The starting design was a nanobody (VHH) of 123 residues, modelled against the 10 kDa chaperonin.

Target sequence: MKAIGNNIIITPEKVTSEKTKGGLLLVKKDREDIRYTKATIDSVSDDIKGLNKGDQIYYDRHAGNIIEIDKQHFTIIKTQDIVVVL

Starting nanobody: QVQLQESGGGLVQAGSSLRLACAATGSSIINYNVGWYRQAPGKQRGMVAIITSGGGTLYADSVKGRFTISRDNAKNTVYLQMNSLKPEDTATYYCHAMRFPPEGGHIVLVQYWGQGTQVTVSS

Folding the sequences together gives this model.
């Protein structure tokens, strides 16, 4: 799959869940102080220069959209959503 | 073109405070995300703190609650207030600025690094 325009397809770093005796709980990473999340770039539009597949970033978690393609979920962001490129 | 110059590093005792400054020249950094990174001998460079153009902040877990990043757009300068310093904070601290401007029908990552300032925290 190839991103186009100002779009970037990413895989956010997985949040480690902490299981309680009642089941899976909301981890602290869903709090407002966890706005920016580390991610790996899966696909970069050809219109965007300076980013590559495999680059690590922090992005604004409030901005990404999740889409489903072929029963798989992908997170799509724009360049303005990137806080830092590692 | 932006040039970044760090200052405020030095040798201090554990528990002390330091304030780093990253002064930018050449162009305004108001539209840049600006951050501090550090690198100790034998380690890879790591993110310390970031302040976005919109004023949002991000901190590494190891400095959260002790360090504060801020920006003064009128002075074209970003600060890192470092409190309760530990020997583990010993490193060269680098300022970094980045943004994604449109250029010639593309969107281009533009980034700049400072030369670094040494912070040494003795026990």
């Amino acid at each position: 799959m190839k991103a186009i325009g100002n779009n970037i397809i990413i895989t956010p770093e997985k949040v480690t869940s902490e299981k309680t005796k009642g089941g899976l709980l909301l981890v602290k990473k869903d709090r407002e102080d966890i706005r920016y999340t580390k991610a790996t770039i899966d696909s970069v539009s050809d219109d965007i220069k300076g980013l590559n597949k495999g680059d690590q970033i922090y992005y604004d978690r409030h901005a990404g959209n999740i889409i489903e393609i072929d029963k798989q979920h992908f997170t799509i962001i724009k360049t303005q959503d990137i806080v830092v490129v590692l | 073109q932006v040039q970044l110059q760090e200052s405020g590093g030095g040798l201090v005792q554990a528990g002390s405070s330091l304030r780093l400054a990253c002064a930018a020249t050449g162009s305004s950094i108001i539209n840049y995300n600006v951050g501090w990174y550090r690198q100790a001998p034998g380690k890879q460079r790591g993110m310390v703190a970031i302040i976005t153009s919109g004023g949002g902040t991000l901190y590494a877990d190891s400095v959260k609650g002790r360090f504060t990043i801020s920006r003064d757009n009128a002075k074209n300068t970003v600060y890192l207030q470092m409190n309760s310093l530990k020997p583990e904070d010993t490193a060269t601290y680098y300022c970094h600025a980045m943004r994604f401007p449109p250029e010639g029908g593309h969107i281009v990552l533009v980034q700049y690094w400072g030369q670094g300032t040494q912070v040494t925290v003795s026990s």

Residues are numbered sequentially along each chain, not by an antibody scheme. All structures and all shifts in binding described here were computed, and none was checked by experiment.

The nanobody's CDR3 ran along a target loop, with I107 making backbone hydrogen bonds to target D47 and K49, and L109 doing the same with K49. Nearby, binder F100 rested against target L51, T79 and I82. Binder I50, T52 and M98 covered the target strand at V83 and V84, while N33 in CDR1 hydrogen-bonded to the backbone of target I82 and V83. Binder L58 lay against target Y36 and Y58, and framework residue M47 also touched Y58.

## Variant 1: position 53

The first change was S to N at position 53, a CDR2 site with no steady target contact. The variant came out about level with the starting design in the prediction and was not kept. Asparagine found no partner either, so one small polar side chain seemed as good as the other.

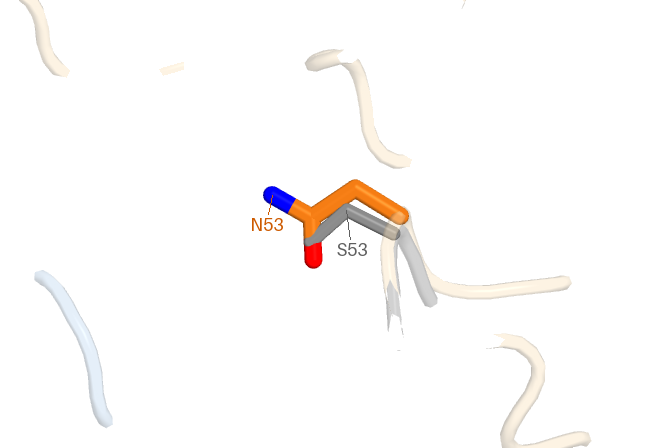
S to N at position 53, with no target residue near enough to draw; close-ups show the old side chain in gray, the new in orange and target residues in blue. The close-ups each come from a single predicted structure, whose polar contacts are dashed; the description keeps to bonds found in a majority of the models.

## Variant 2: positions 53 and 106

S to N at position 53 was paired with H to K at position 106, where the CDR3 histidine lay against target D47 and K49. In silico, the pair made no real difference, and the starting design stayed. K106 kept those contacts, adding a salt bridge to D47 and a hydrogen bond to the target's D46 backbone. Such bonds may earn little when water competes for the same groups.

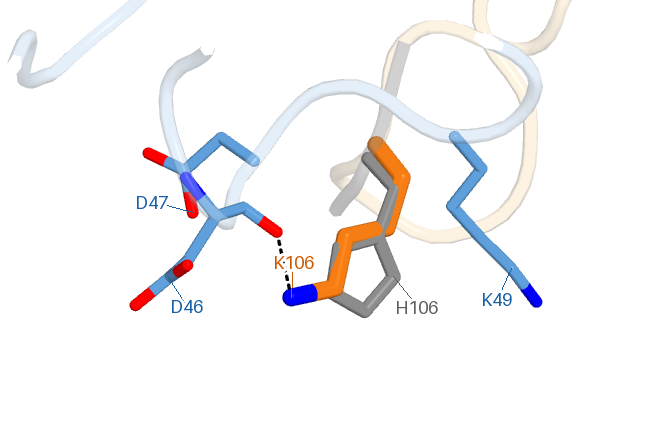
H to K at position 106, with target D46, D47 and K49.

## Variant 3: positions 54 and 98

This variant combined G to K at position 54, a CDR2 site without steady contact, and M to Q at position 98, where the CDR3 methionine touched target V84. It came out ahead in the prediction and became the running best.

Q98 lay against both V84 and V85 and hydrogen-bonded to the V85 backbone, while binder F100 also reached V85. K54 made no steady contact. Glutamine's amide can bond to an exposed strand edge far more readily than methionine can, a plausible explanation, although neither change was tested alone.

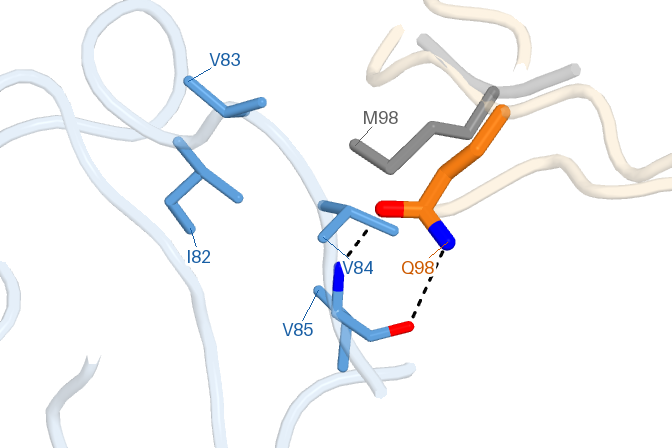
M to Q at position 98, with target I82 through V85.

## Variant 4: positions 31 and 106

N to S at position 31 came with H to K at position 106. N31 in CDR1 had no steady contact, and H106 now rested on target K49. The variant badly underperformed the running best in silico and was dropped. It gave no reliable binding pose. Since K106 had been tolerated earlier, the cause could have been S31, the altered background or the combination.

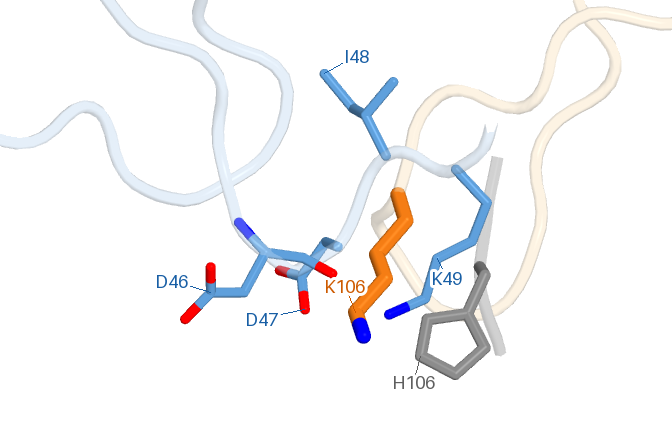
H to K at position 106, overlaid on the earlier design's pose, with target D46 through K49.

## Variant 5: position 102

Next came P to Q at position 102, a CDR3 residue with no lasting target contact. This fell far behind in the prediction and was discarded. Glutamine made no contact either, so the interface offered no explanation. Proline restricts the backbone and may have helped shape the loop.

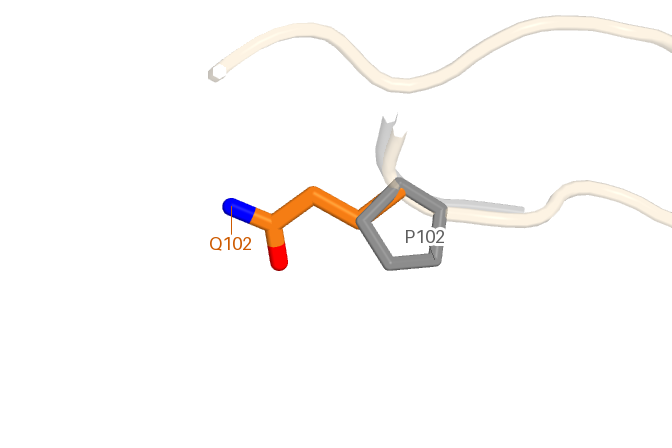
P to Q at position 102, with no target residue close enough to draw.

## Variant 6: position 56

The change was G to E at position 56, where the CDR2 glycine only grazed target Y36. It underperformed in silico, leaving the running best in place. Yet E56 formed a salt bridge with target R35, and both touched and hydrogen-bonded to Y36. Losing glycine's backbone freedom may have cost more than these contacts returned.

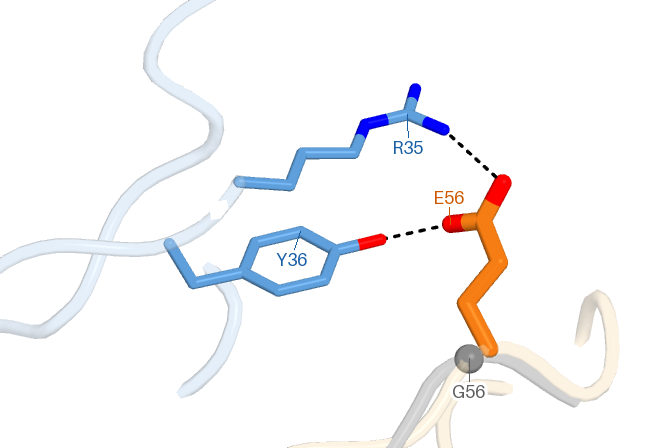
G to E at position 56, with target R35 and Y36.

## Variant 7: positions 30 and 106

I to S at position 30, a CDR1 site without steady contact, accompanied H to K at position 106, whose histidine touched target K49. The prediction put this variant far behind, and it was set aside. No convincing pose emerged. I30 may have supported CDR1, but K106 was also shared with variant 4, so the blame could not be assigned.

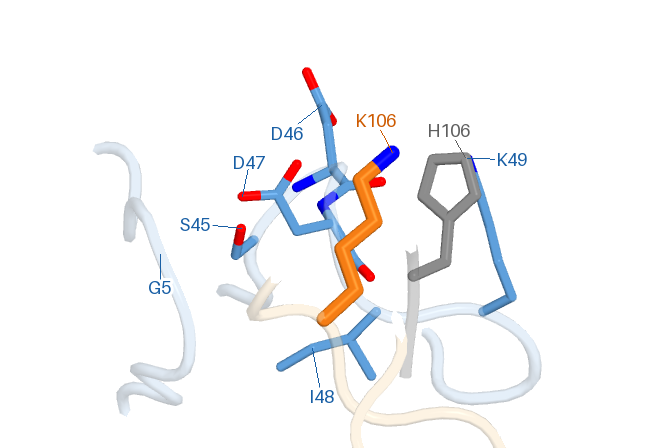
H to K at position 106, overlaid on the earlier design's pose, with target G5 and S45 through K49.

## Variant 8: positions 100 and 107

Two CDR3 changes came together: F to A at position 100 and I to Q at position 107. F100 had rested on target T79, I82 and V85, while I107 touched N6 and T79 alongside its backbone bonds. The variant underperformed heavily in silico and was not kept. The model could not place it with confidence, perhaps because two neighbouring hydrophobic contacts were weakened at once.

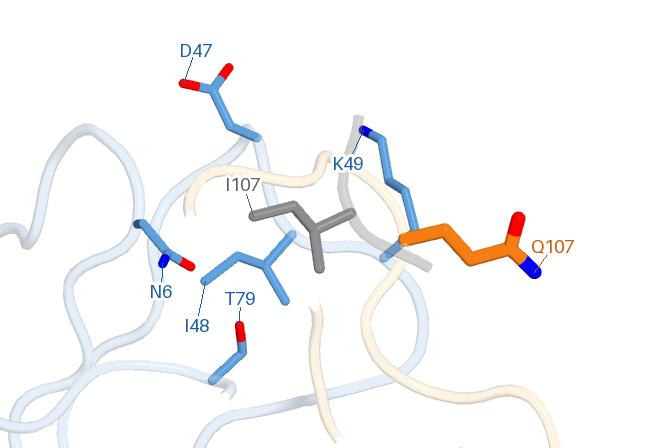
I to Q at position 107, overlaid on the earlier design's pose, with target N6, D47, I48, K49 and T79.

## Variant 9: position 100

F to Y at position 100 added a hydroxyl to the ring that lay against target T79, I82 and V85. The variant came out far behind in the prediction and was dropped. It had no dependable pose. This largely nonpolar patch probably offered the hydroxyl too little room or no bonding partner.

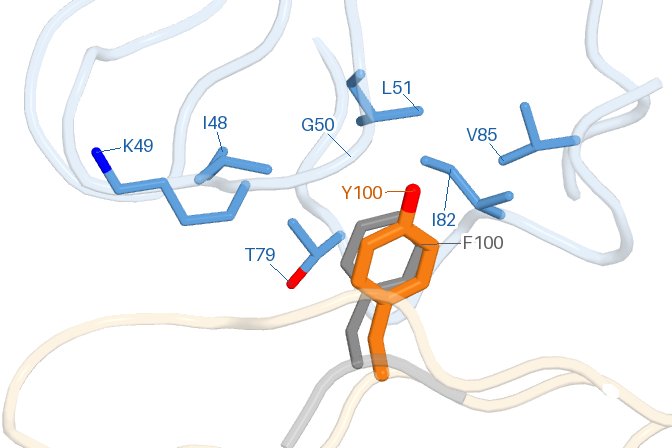
F to Y at position 100, with target I48 through L51, T79, I82 and V85.

## Variant 10: positions 33 and 107

N to H at position 33 was joined by I to L at position 107. N33 had bonded to the backbone of target I82 and V83, and I107 had touched N6 and T79 while pairing with the target loop. In silico the variant underperformed by a wide margin and was rejected. Its pose was uncertain. Histidine may not have reproduced the amide's bonds, or leucine may have suited the extended backbone less well than isoleucine.

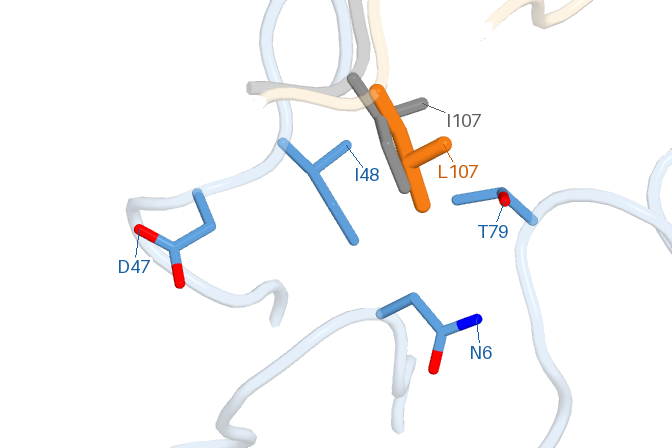
I to L at position 107, with target N6, D47, I48 and T79.

## Variant 11: position 57

T to W at position 57 replaced a CDR2 residue that just brushed target Y36. It came out behind in the prediction, so the running best stood. Tryptophan still only skimmed Y36, apparently adding bulk without useful contact.

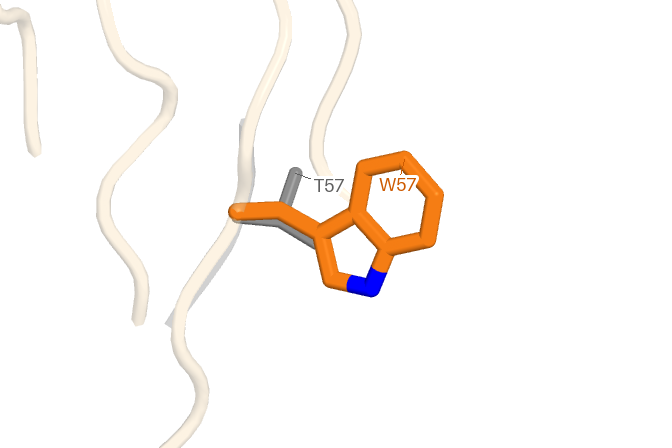
T to W at position 57, with no target residue close enough to draw.

## Variant 12: position 58

L to F at position 58 altered the CDR2 residue lying against target Y36 and Y58. The variant strongly underperformed in silico and went no further. No trustworthy pose was found, suggesting that a rigid ring fitted the two tyrosines less well than leucine.

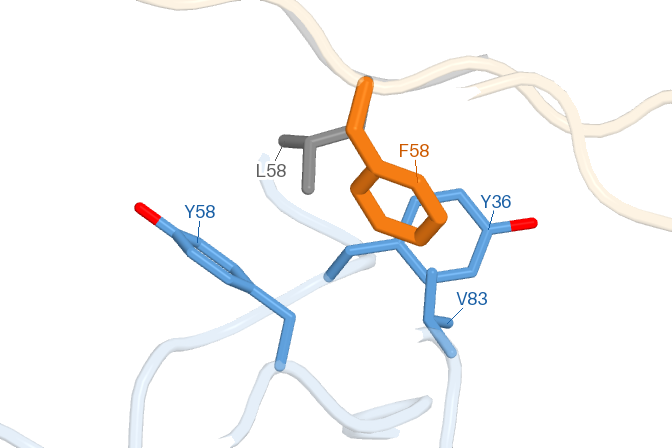
L to F at position 58, overlaid on the earlier design's pose, with target Y36, Y58 and V83.

## Variant 13: positions 56 and 96

G to I at position 56 was combined with H to L at position 96 in CDR3. The old residues had lightly touched target Y36 and V84, respectively. The pair came out behind in the prediction and was not retained. I56 settled against Y36, while L96 only grazed V84 and V85. As in variant 6, more contact at position 56 accompanied a loss, consistent with a preference for glycine, though L96 may have contributed.

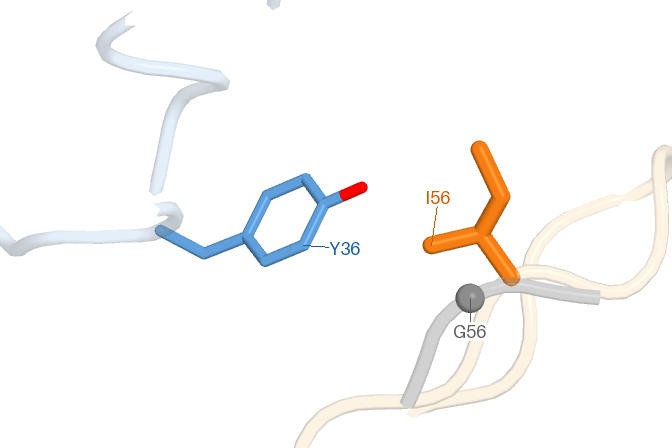
G to I at position 56, with target Y36.

## Variant 14: position 58

L to I at position 58 changed the shape, but not the size, of the side chain against target Y36 and Y58. It finished far behind in the prediction and was discarded.

I58 still touched both tyrosines, but contacts shifted elsewhere. Binder N33 lost its bond to I82, I50 lost V83, and L109 lost V85, while N33, T52 and H106 gained packing against V83, Y36 and D47, respectively. Together with the phenylalanine result, this suggested that leucine's particular shape helped seat the nanobody.

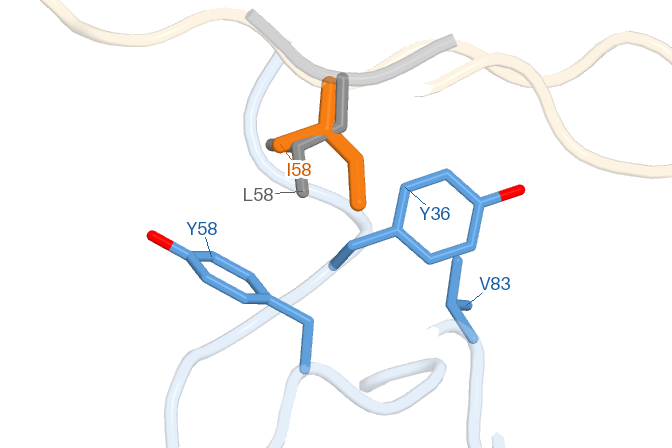
L to I at position 58, with target Y36, Y58 and V83.

## Variant 15: position 101

P to V at position 101 changed a CDR3 residue with no steady target contact. The variant outperformed the running best in silico and took its place. Valine made no steady contact either, so the gain had no direct explanation. Relaxing the backbone beside F100 may have helped the loop settle.

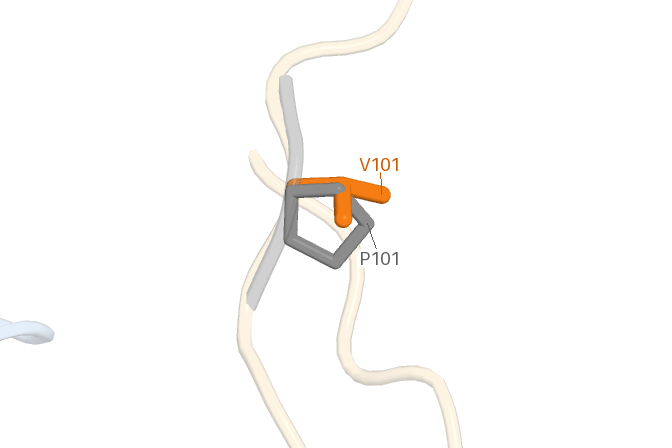
P to V at position 101, with no target residue close enough to draw.

## Variant 16: positions 33 and 52

N to Q at position 33 came with T to M at position 52. N33 had bonded to the backbone of target I82 and V83, and T52 had rested on V83. The variant came out far behind in the prediction and was dropped.

Q33 lost those bonds and scarcely reached V83, while M52 touched both V83 and Y36. Binder M47 gained target L86 and F100 gained L51, but I50 lost V83 and I107 lost N6. The longer side chains probably disturbed a close fit along the strand.

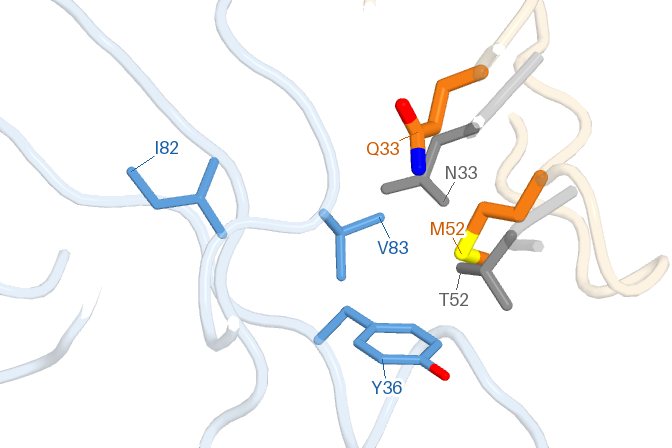
T to M at position 52 and N to Q at position 33, with target Y36, I82 and V83.

## Variant 17: positions 52 and 107

This variant paired T to G at position 52 with I to F at position 107. T52 had covered target V83, and I107 had touched N6 and T79 while bonding to the target loop. It underperformed severely in silico and was not kept. No pose could be assigned with confidence. A gap over V83, crowding by the new ring, or both could have been responsible.

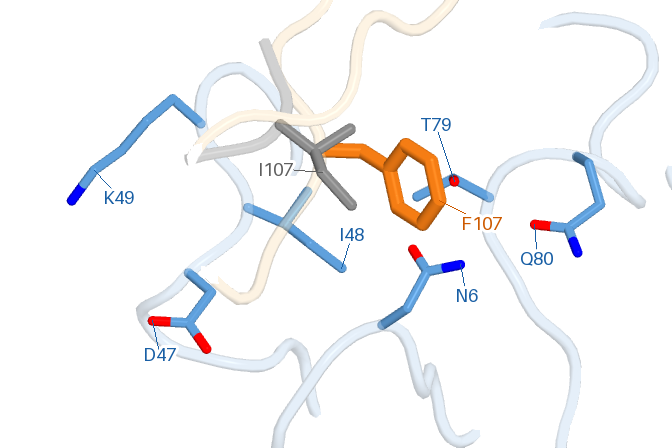
I to F at position 107, overlaid on the earlier design's pose, with target N6, D47, I48, K49, T79 and Q80.

## Variant 18: positions 99 and 111

R to N at position 99 and Q to N at position 111 replaced CDR3 residues without steady target contacts. The pair came out ahead in the prediction and became the running best.

Neither asparagine made steady contact. However, binder F100 gained target I48 and L51 while leaving V85, I107 left T79, and M47 left target Y58. The changes may have seated F100 better, though their separate effects were unknown.

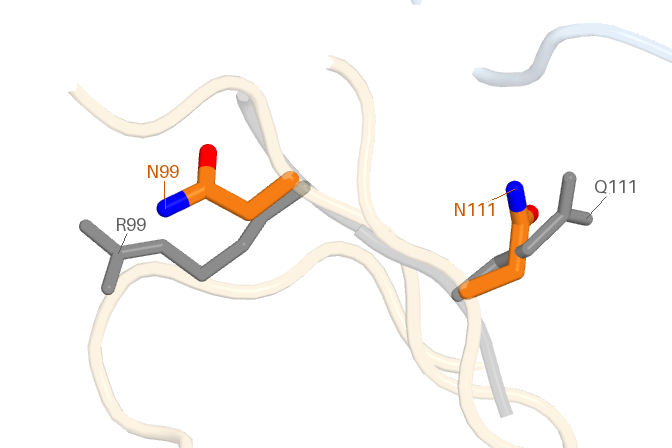
R to N at position 99 and Q to N at position 111, with no target residue close enough to draw.

## The final design and the target's preferences

Variant 18 was the overall best, carrying K54, Q98, N99, V101 and N111. It came out far ahead of the start in the prediction, with a moderately confident interface.

Final nanobody: QVQLQESGGGLVQAGSSLRLACAATGSSIINYNVGWYRQAPGKQRGMVAIITSKGGTLYADSVKGRFTISRDNAKNTVYLQMNSLKPEDTATYYCHAQNFVPEGGHIVLVNYWGQGTQVTVSS

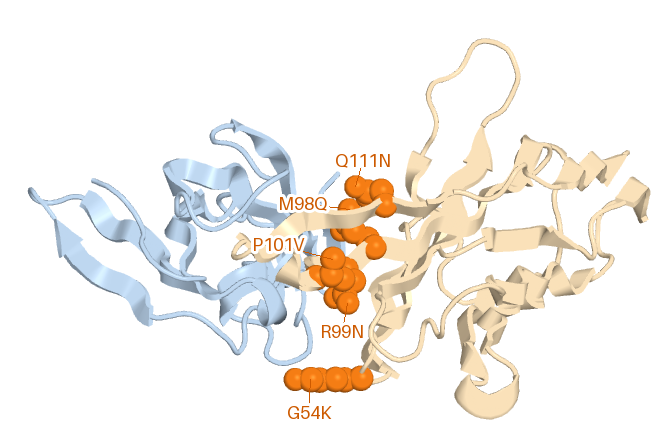
The final complex, with the target in pale blue, the binder in pale orange and side chains that differ from the start as orange spheres.

Along the target's I82 to V85 stretch, the predictions favored amides that reached the backbone, binder N33 and Q98, with I50 and T52 covering the valines. They favored phenylalanine at position 100 against target I48, L51, T79 and I82, and leucine at position 58 against the two tyrosines. Binder I107 and L109 paired with the backbone of the target's D47 to K49 loop, while H106 and V108 rested on K49. The evidence was firmest for positions 58 and 100, since 33, 52, 98 and 107 were only changed in pairs.

The predictions argued against a hydroxyl on F100, reshaping L58, adding bulk at 56 or 57, and swapping P102 for glutamine. Added salt bridges brought no predicted benefit. They favored preserving the close hydrophobic fit and backbone hydrogen bonds while adjusting nearby CDR3 residues, such as position 101, that made no steady contact themselves.